User: The target is a DUF3617 family protein from Colwelliaceae: MMKYLLISILLLAWSFCVQSEEVFPWIMGKYSVQLKQPCTIQVQVNESLQEINNVFGKNIDCSIANLSQTNIPNAFVIGGGHILIIEKKINIGETCRRVSKALYLPNVGEAVISKKEVKSGNCDGHIEGNSAMYLVSPHLK

The starting design is an 83-residue minibinder: MKEYLRLISDLYYLIQELKDQNYDEILLKIAKKYAELRKELKNKNEAKIKEILREMKDYIKENVPESIKSYKEVIEKIDKLIQ

Backbone model:
Amino acid sequence: MMKYLLISILLLAWSFCVQSEEVFPWIMGKYSVQLKQPCTIQVQVNESLQEINNVFGKNIDCSIANLSQTNIPNAFVIGGGHILIIEKKINIGETCRRVSKALYLPNVGEAVISKKEVKSGNCDGHIEGNSAMYLVSPHLK
Amino acid sequence: MKEYLRLISDLYYLIQELKDQNYDEILLKIAKKYAELRKELKNKNEAKIKEILREMKDYIKENVPESIKSYKEVIEKIDKLIQ
């Protein structure tokens, strides 16, 4: 009894430590999306896992952009798939700037991170649909 | 847990439909419940999950137009999960 209790406590402690680094995935149609630092996007479809590393360069953190004033991802449903906005924020003194890329989640094929970027001179609001399409247009077929 | 993930997927579509049709106030309310639901799913707090689902169902039935495409699927899945 005592040895099983100690083993159980250790397993629970281990789970809590690991779980503090895990987040509940974002579900977008067939896609399950998680983001881990530094800017590593994990895209799951059924049993298949795709990783996209170093989206903004080595050891640069990023986040899934939120729709302004919410905790919902800034995402778009288009005819060919889904667009999820990924961003990094750059604080220079009192100013906040951001650089945004689009994760394109196609109905057919593999996920791809946009080569293009959108730079914003402040961190207010969210990327709108025209900018999202600008980012993904080179990856549409 | 799979059934909850299927509901989360339908809620994603509901949220996108509300955004696309400019139901901003309804969107903000549902977004708050969606975030709470995801938190309690991570925590595996079944009692709290079902409480949130009941509140979400009541809010959707009262405030979301039935013309919203994902309305029926979301309500049906919530009903199955809370019995």
């Amino acid at each position: 009894m005592m040895k099983y209790l100690l083993i159980s406590i250790l397993l629970l402690a281990w789970s809590f430590c690991v779980q503090s680094e895990e987040v509940f995935p974002w579900i977008m149609g067939k896609y399950s999306v998680q983001l881990k630092q530094p800017c590593t996007i994990q895209v799951q479809v059924n049993e298949s896992l795709q990783e996209i590393n170093n989206v903004f360069g080595k050891n640069i953190d990023c986040s899934i952009a939120n729709l302004s004033q919410t905790n919902i991802p800034n995402a778009f449903v288009i005819g060919g798939g889904h667009i999820l906005i990924i961003e990094k924020k750059i604080n220079i003194g009192e100013t906040c700037r951001r650089v945004s890329k689009a994760l394109y989640l196609p109905n057919v094929g593999e996920a791809v991170i946009s080569k293009k970027e959108v730079k914003s001179g402040n961190c207010d609001g969210h990327i709108e649909g025209n900018s999202a399409m600008y980012l993904v247009s080179p990856h549409l077929k | 847990m799979k059934e909850y993930l299927r509901l989360i997927s339908d809620l994603y579509y509901l949220i996108q439909e509300l955004k696309d049709q400019n139901y901003d106030e309804i969107l903000l309310k549902i977004a708050k419940k969606y975030a709470e639901l995801r938190k309690e799913l991570k925590n595996k707090n079944e009692a709290k999950i079902k409480e949130i689902l009941r509140e979400m169902k009541d809010y959707i039935k009262e405030n979301v137009p039935e013309s919203i495409k994902s309305y029926k699927e979301v309500i049906e899945k919530i009903d199955k999960l809370i019995q």

How does it sit?

Model: Two binder helices lie against target strands and loops. On the first, I8 packs against the target's I27, Y12 and Y13 cover the area around its M28, V77 and H82, and I15 meets its I72. On the second, Y34 rests on the target's W26, while R38 lies against its F24 and W26 and hydrogen bonds to the backbone of F24 and P25. All structures and effects here are computed, not measured, with each effect based on how a model rates the predicted interface.

User: What happens if the binder takes the swaps Y13E and R38E?

Model: This candidate is predicted to weaken binding sharply. Y13 loses the ring that lies against the target's G29, V77 and H82, and R38 gives way to a carboxylate, which cannot donate hydrogen bonds to backbone carbonyls. No reliable placement emerges, so the new contacts are unknown. The start remains the running best.

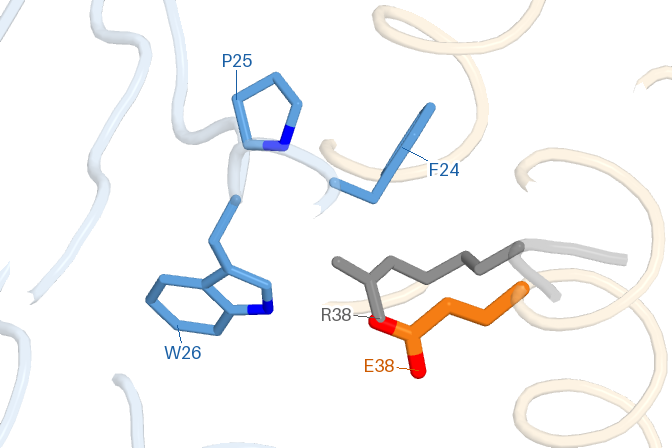
R38E is shown by the target's F24, P25 and W26, with the old side chain gray, the new one orange and target residues blue. Here and below, any dashes link polar atoms that lie close in one sampled model; some don't hold up in repeat predictions, and the text doesn't count them.

User: What about I8M with R38Y?

Model: A large drop in binding is predicted. M8 still meets the target's I27, but Y38 rests only on its P25, without arginine's backbone hydrogen bonds. The binder's L5 and L41 also leave the target's F24, although Y34 picks it up. The changes around position 38 seem the likelier cause.

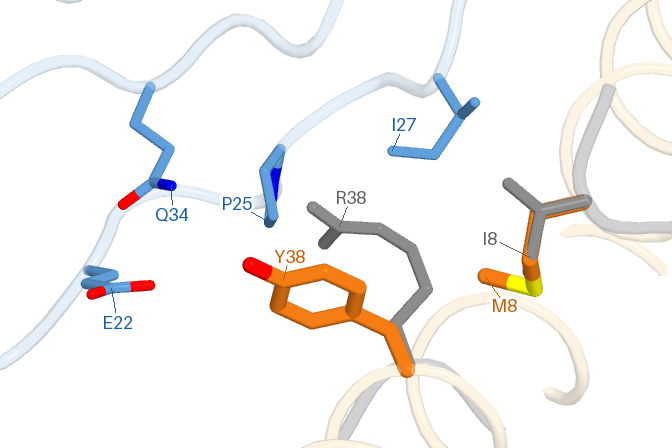
R38Y and I8M appear with the target's E22, P25, I27 and Q34, the old binder overlaid on the new pose.

User: And S9D with Y12R, both on the first helix?

Model: Together they are expected to weaken binding greatly. S9 only grazes the target's I27 and G29, whereas Y12 packs against its M28, V77 and H82 and hydrogen bonds to H82. The model cannot place this candidate with confidence. Bringing charges to a largely nonpolar patch may be the trouble.

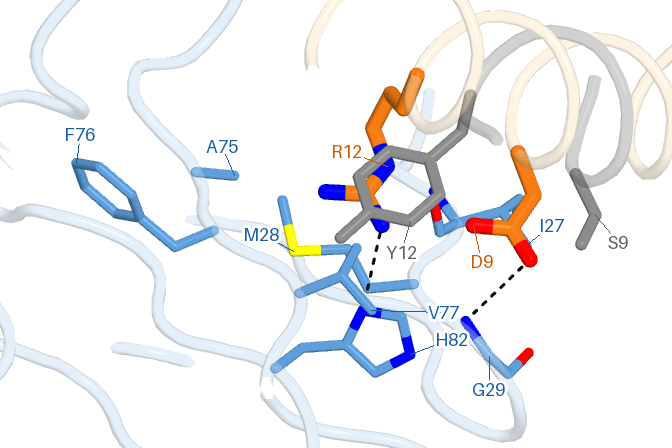
Y12R and S9D are shown near the target's I27, M28, G29, V77 and H82.

User: How do I15Q and L28V fare?

Model: Predicted binding is much weaker. I15 gives the target's I72 a hydrophobic partner, which polar glutamine would imitate poorly, and L28 just brushes the target's Q69 and T70. With no dependable structure for the pair, neither swap can be singled out.

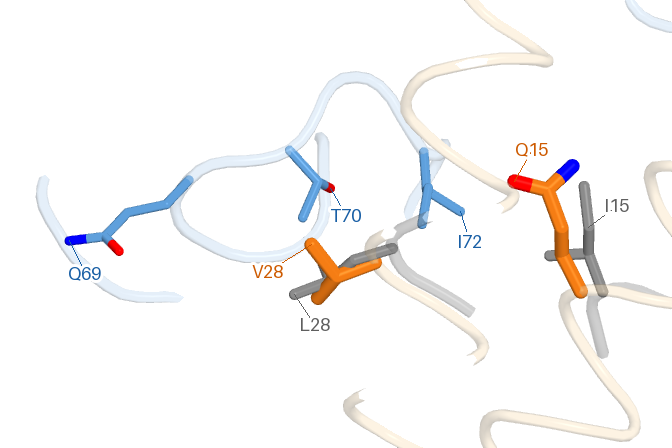
I15Q and L28V are drawn with the target's Q69, T70 and I72.

User: What do Y34V and R38W do?

Model: They are predicted to weaken binding severely. Both original residues press on the target's W26. Valine has far less reach than tyrosine, and tryptophan lacks arginine's flexible, charged tip for bonding to the loop backbone. These explanations are tentative, since the binder finds no clear position.

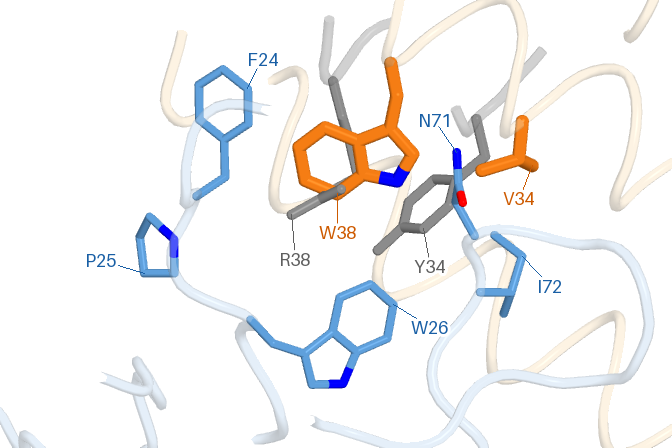
R38W and Y34V are seen beside the target's F24, P25, W26 and I72.

User: Suppose the swaps are Y12V and L27W.

Model: The prediction is weaker binding. The binder shifts, and V12 meets the target's I72 and P73 in place of M28, V77 and H82. W27, like the leucine before it, makes only glancing contact. The binder's I8 slides from the target's I27 to W26, and Q16 leaves the target's V77. Valine may be too small to hold the helix in place.

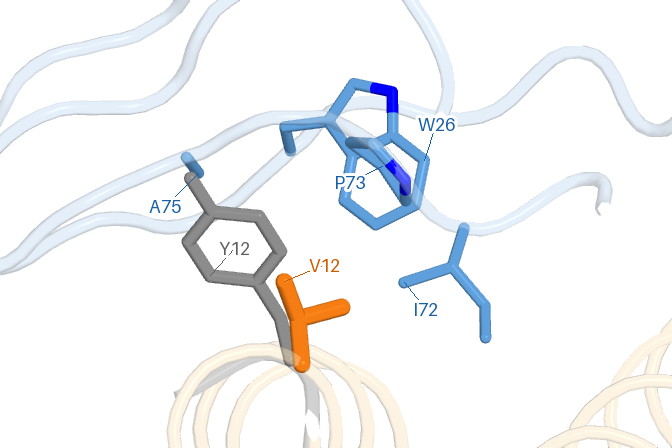
Y12V is shown with the target's W26, I72, P73 and A75, the old binder superimposed on the new pose.

User: How about A35L with R38K?

Model: Modelled binding weakens considerably. A35 lies just within reach of the target's N71, where leucine might crowd it. Lysine keeps the charge of R38 but lacks the flat guanidinium group that can bridge neighboring backbone carbonyls. The placement is too uncertain to test either idea.

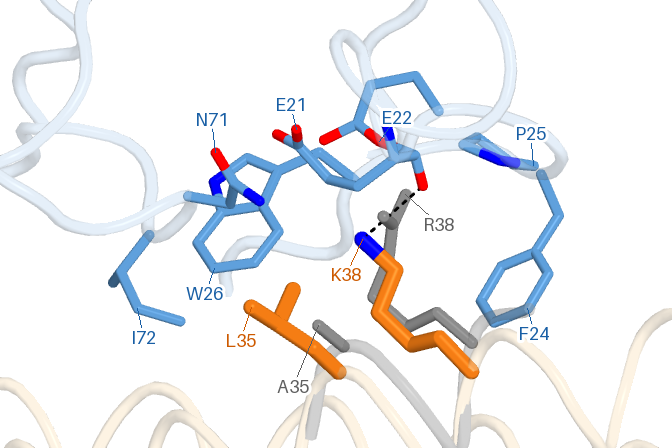
R38K and A35L appear near the target's F24, P25, W26 and N71.

User: What comes of Y12F and K42L?

Model: This pair is predicted to strengthen binding. Without its hydroxyl, F12 gives up the hydrogen bond to the target's H82 and settles among its W26, M28, I72, P73 and A75. The binder's Y13 and Q16 gain hydrogen bonds to the target backbone at G29 and P73, respectively. L42 packs against the target's E22 instead of bonding to its backbone.

A purely nonpolar ring plausibly suits that hydrophobic pocket, though the swaps are not tested apart. Both carry forward as the running best.

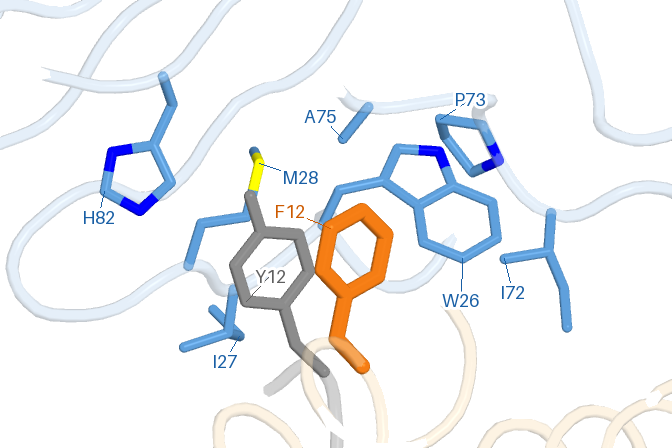
Y12F is shown among the target's W26, M28, I72, P73, A75 and H82.

User: On that design, what about Y34W and R38W?

Model: Binding is expected to weaken a great deal. Y34 now rests on the target's I72, and R38 still holds its F24 to W26 stretch. Bulky indoles a helical turn apart may not fit there, but the model offers no trustworthy arrangement to inspect.

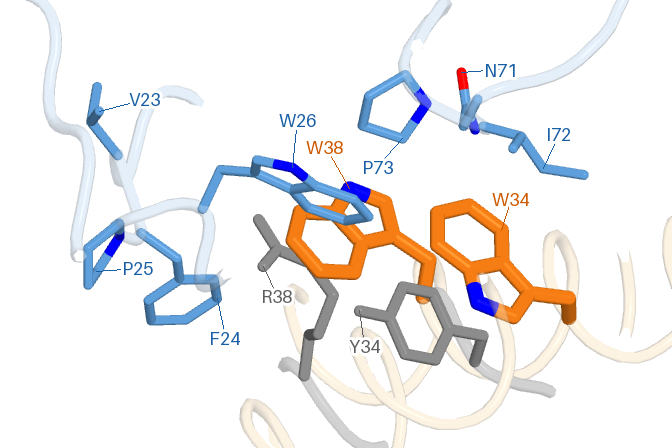
Y34W and R38W are drawn by the target's F24, P25, W26 and I72.

User: And F12W with K44D?

Model: These are predicted to weaken binding relative to the running best. W12 reaches the target's L84 but loses I72, and the binder's Y13 loses both its packing on the target's M28 and its bond to G29. Loop position 44 has no lasting target contact in either form. That suggests the larger ring disturbs its neighbors, though a charge effect is possible.

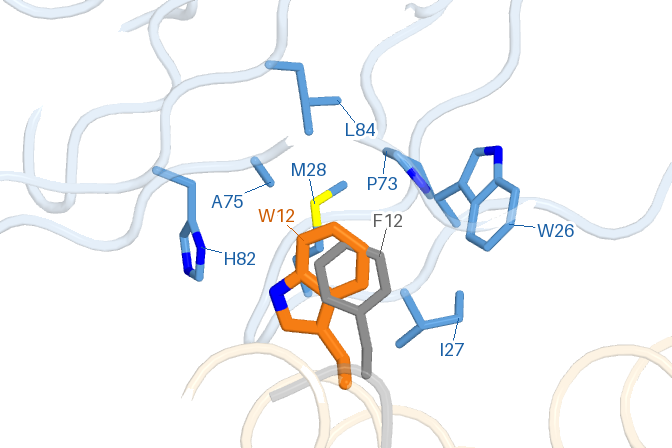
F12W appears with the target's W26, M28, P73, A75 and L84.

User: What is the effect of I8V and L42M?

Model: The model predicts weaker binding. V8 still touches the target's I27, and M42 extends beyond its E22 to V23 and F24. However, the binder's F12 loses the target's I72, and Q16 loses its backbone bonds to P73 and A75. Extra contact at the edge apparently does not offset a looser center.

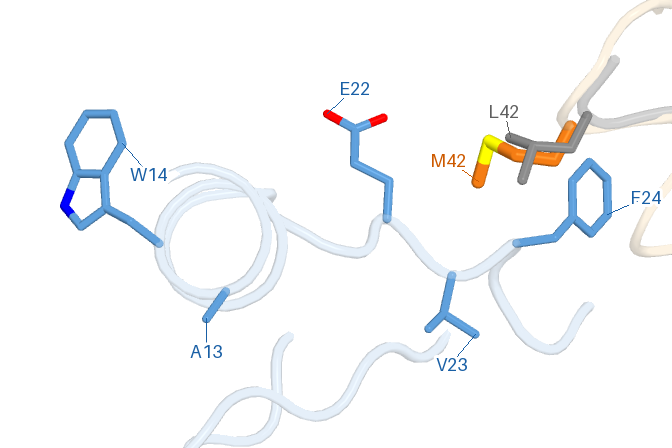
L42M is shown near the target's E22, V23 and F24.

User: What about L5K and L42K?

Model: Here binding is predicted to strengthen. Position 5 moves from the target's F24 to I27, against which lysine can lay its hydrocarbon stem. K42, the original residue, restores the hydrogen bond to the backbone of the target's E22. The binder's Y34 regains the target's W26 as F12 lets go of it. Either swap could be responsible, and both join F12 in the new running best.

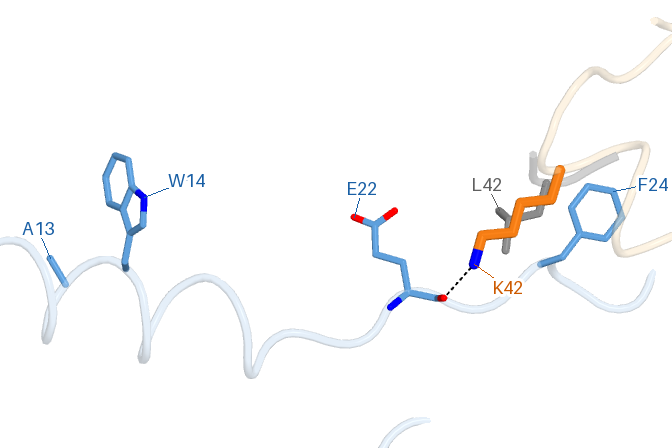
L42K is drawn with the target's E22 and F24.

User: How does that design respond to I8L and D24N?

Model: Predicted binding is essentially unchanged. L8 keeps the target's I27 and adds its F24, while the binder's position 24 makes no persistent contact as either residue. Leucine seems an adequate substitute for isoleucine, but the running best stays as it is.

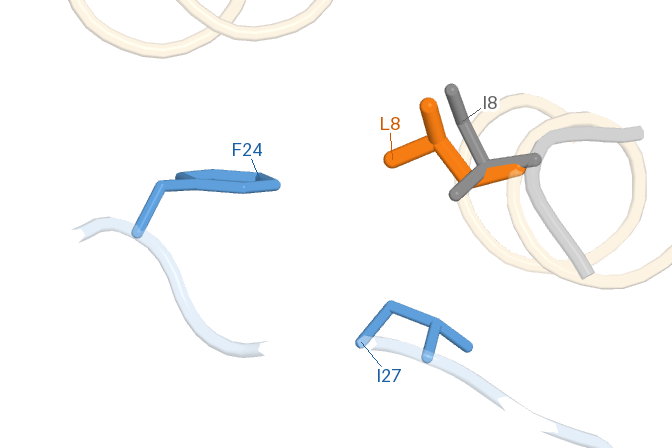
I8L is shown beside the target's F24 and I27.

User: And Y13H with K19I?

Model: They are predicted to weaken binding markedly. Y13 packs against the target's M28 and V77 and bonds to its G29 backbone. K19 lies along the target's L67 and bonds to its N74 and the A75 backbone. Histidine is shorter than tyrosine, and isoleucine's side chain cannot hydrogen bond, so both holds may suffer. No convincing complex emerges to confirm this.

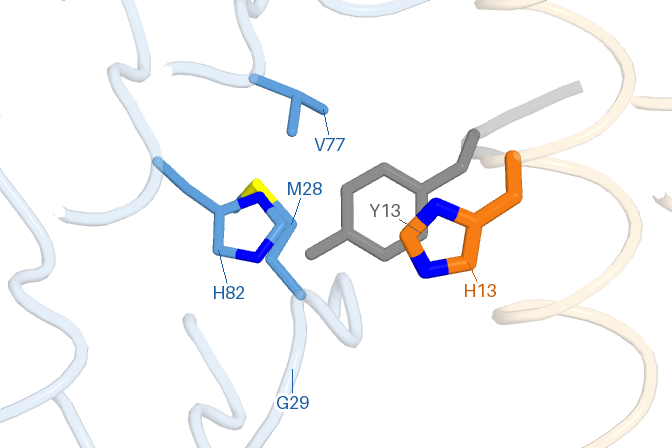
Y13H appears with the target's M28, G29, V77 and H82.

User: What if L28V is paired with R38K?

Model: The expected result is far weaker binding. K38 keeps the packing on the target's F24 and W26 and the backbone bond to F24, but loses the bond to P25. The shorter V28 only skims the target's Q69, and the binder's L27 comes off the target's L67. Both swaps look conservative, yet each seems to loosen part of the second helix.

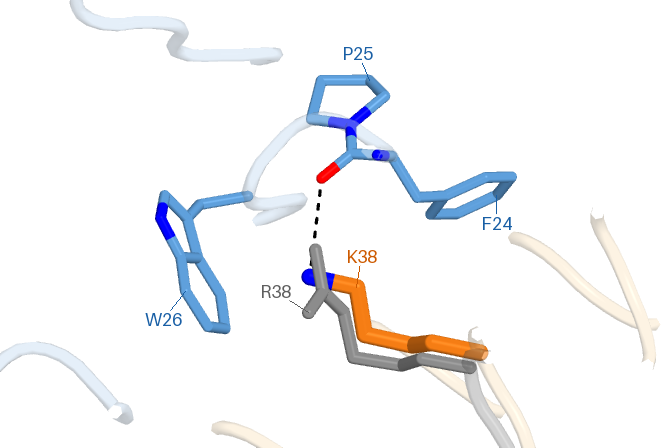
R38K is shown against the target's F24, P25 and W26.

User: And Y34K with R38K?

Model: This candidate is predicted to weaken binding heavily. It removes the ring spanning the target's W26 and I72, along with the guanidinium bonded to its F24 and P25. The lysines probably replace neither well, though the predicted placement is too doubtful to show their contacts.

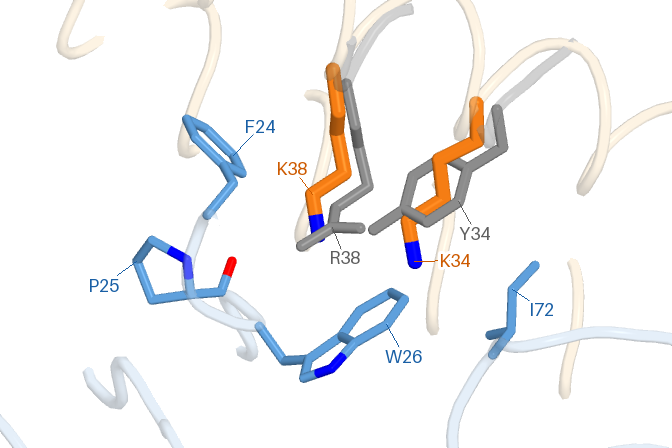
R38K and Y34K appear with the target's F24, P25, W26 and I72, the variant laid onto the earlier design's pose.

User: Which design is best overall?

Model: The one that differs from the start by L5K and Y12F: MKEYKRLISDLFYLIQELKDQNYDEILLKIAKKYAELRKELKNKNEAKIKEILREMKDYIKENVPESIKSYKEVIEKIDKLIQ

Its interface is confidently modelled, and it is predicted to bind much more strongly than the start.

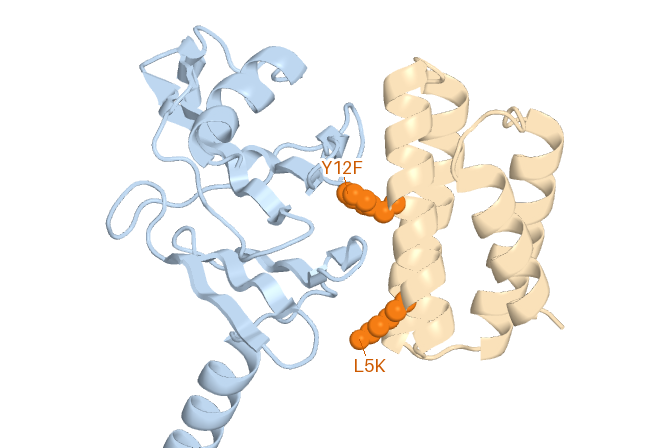
The whole final complex shows the target in pale blue, the binder in pale orange and the changed side chains as orange spheres.

User: So what does this target want from a binder?

Model: The predictions favor a nonpolar, medium-sized ring at binder position 12, with phenylalanine fitting among the target's M28, I72, P73 and A75. Around it, they favor isoleucine or leucine at 8 against the target's I27, tyrosine at 13 over its M28 and V77, and a hydrophobic residue at 15 against its I72. The binder's Q16 and K19 supply hydrogen bonds to the target's P73 to A75 loop.

On the second helix, they favor leucine at 28, tyrosine at 34 against the target's W26, and especially arginine at 38, which combines aromatic packing with backbone hydrogen bonds. Every candidate replacing it is predicted to bind far more weakly, even with lysine. Lysines do appear to suit the edges, at 5 and 42.

Since all swaps come in pairs, these preferences are inferences. The predictions argue against charge at 12 or 13, a much smaller or larger side chain at 12, and giving up hydrogen bonds to the target's loop backbones.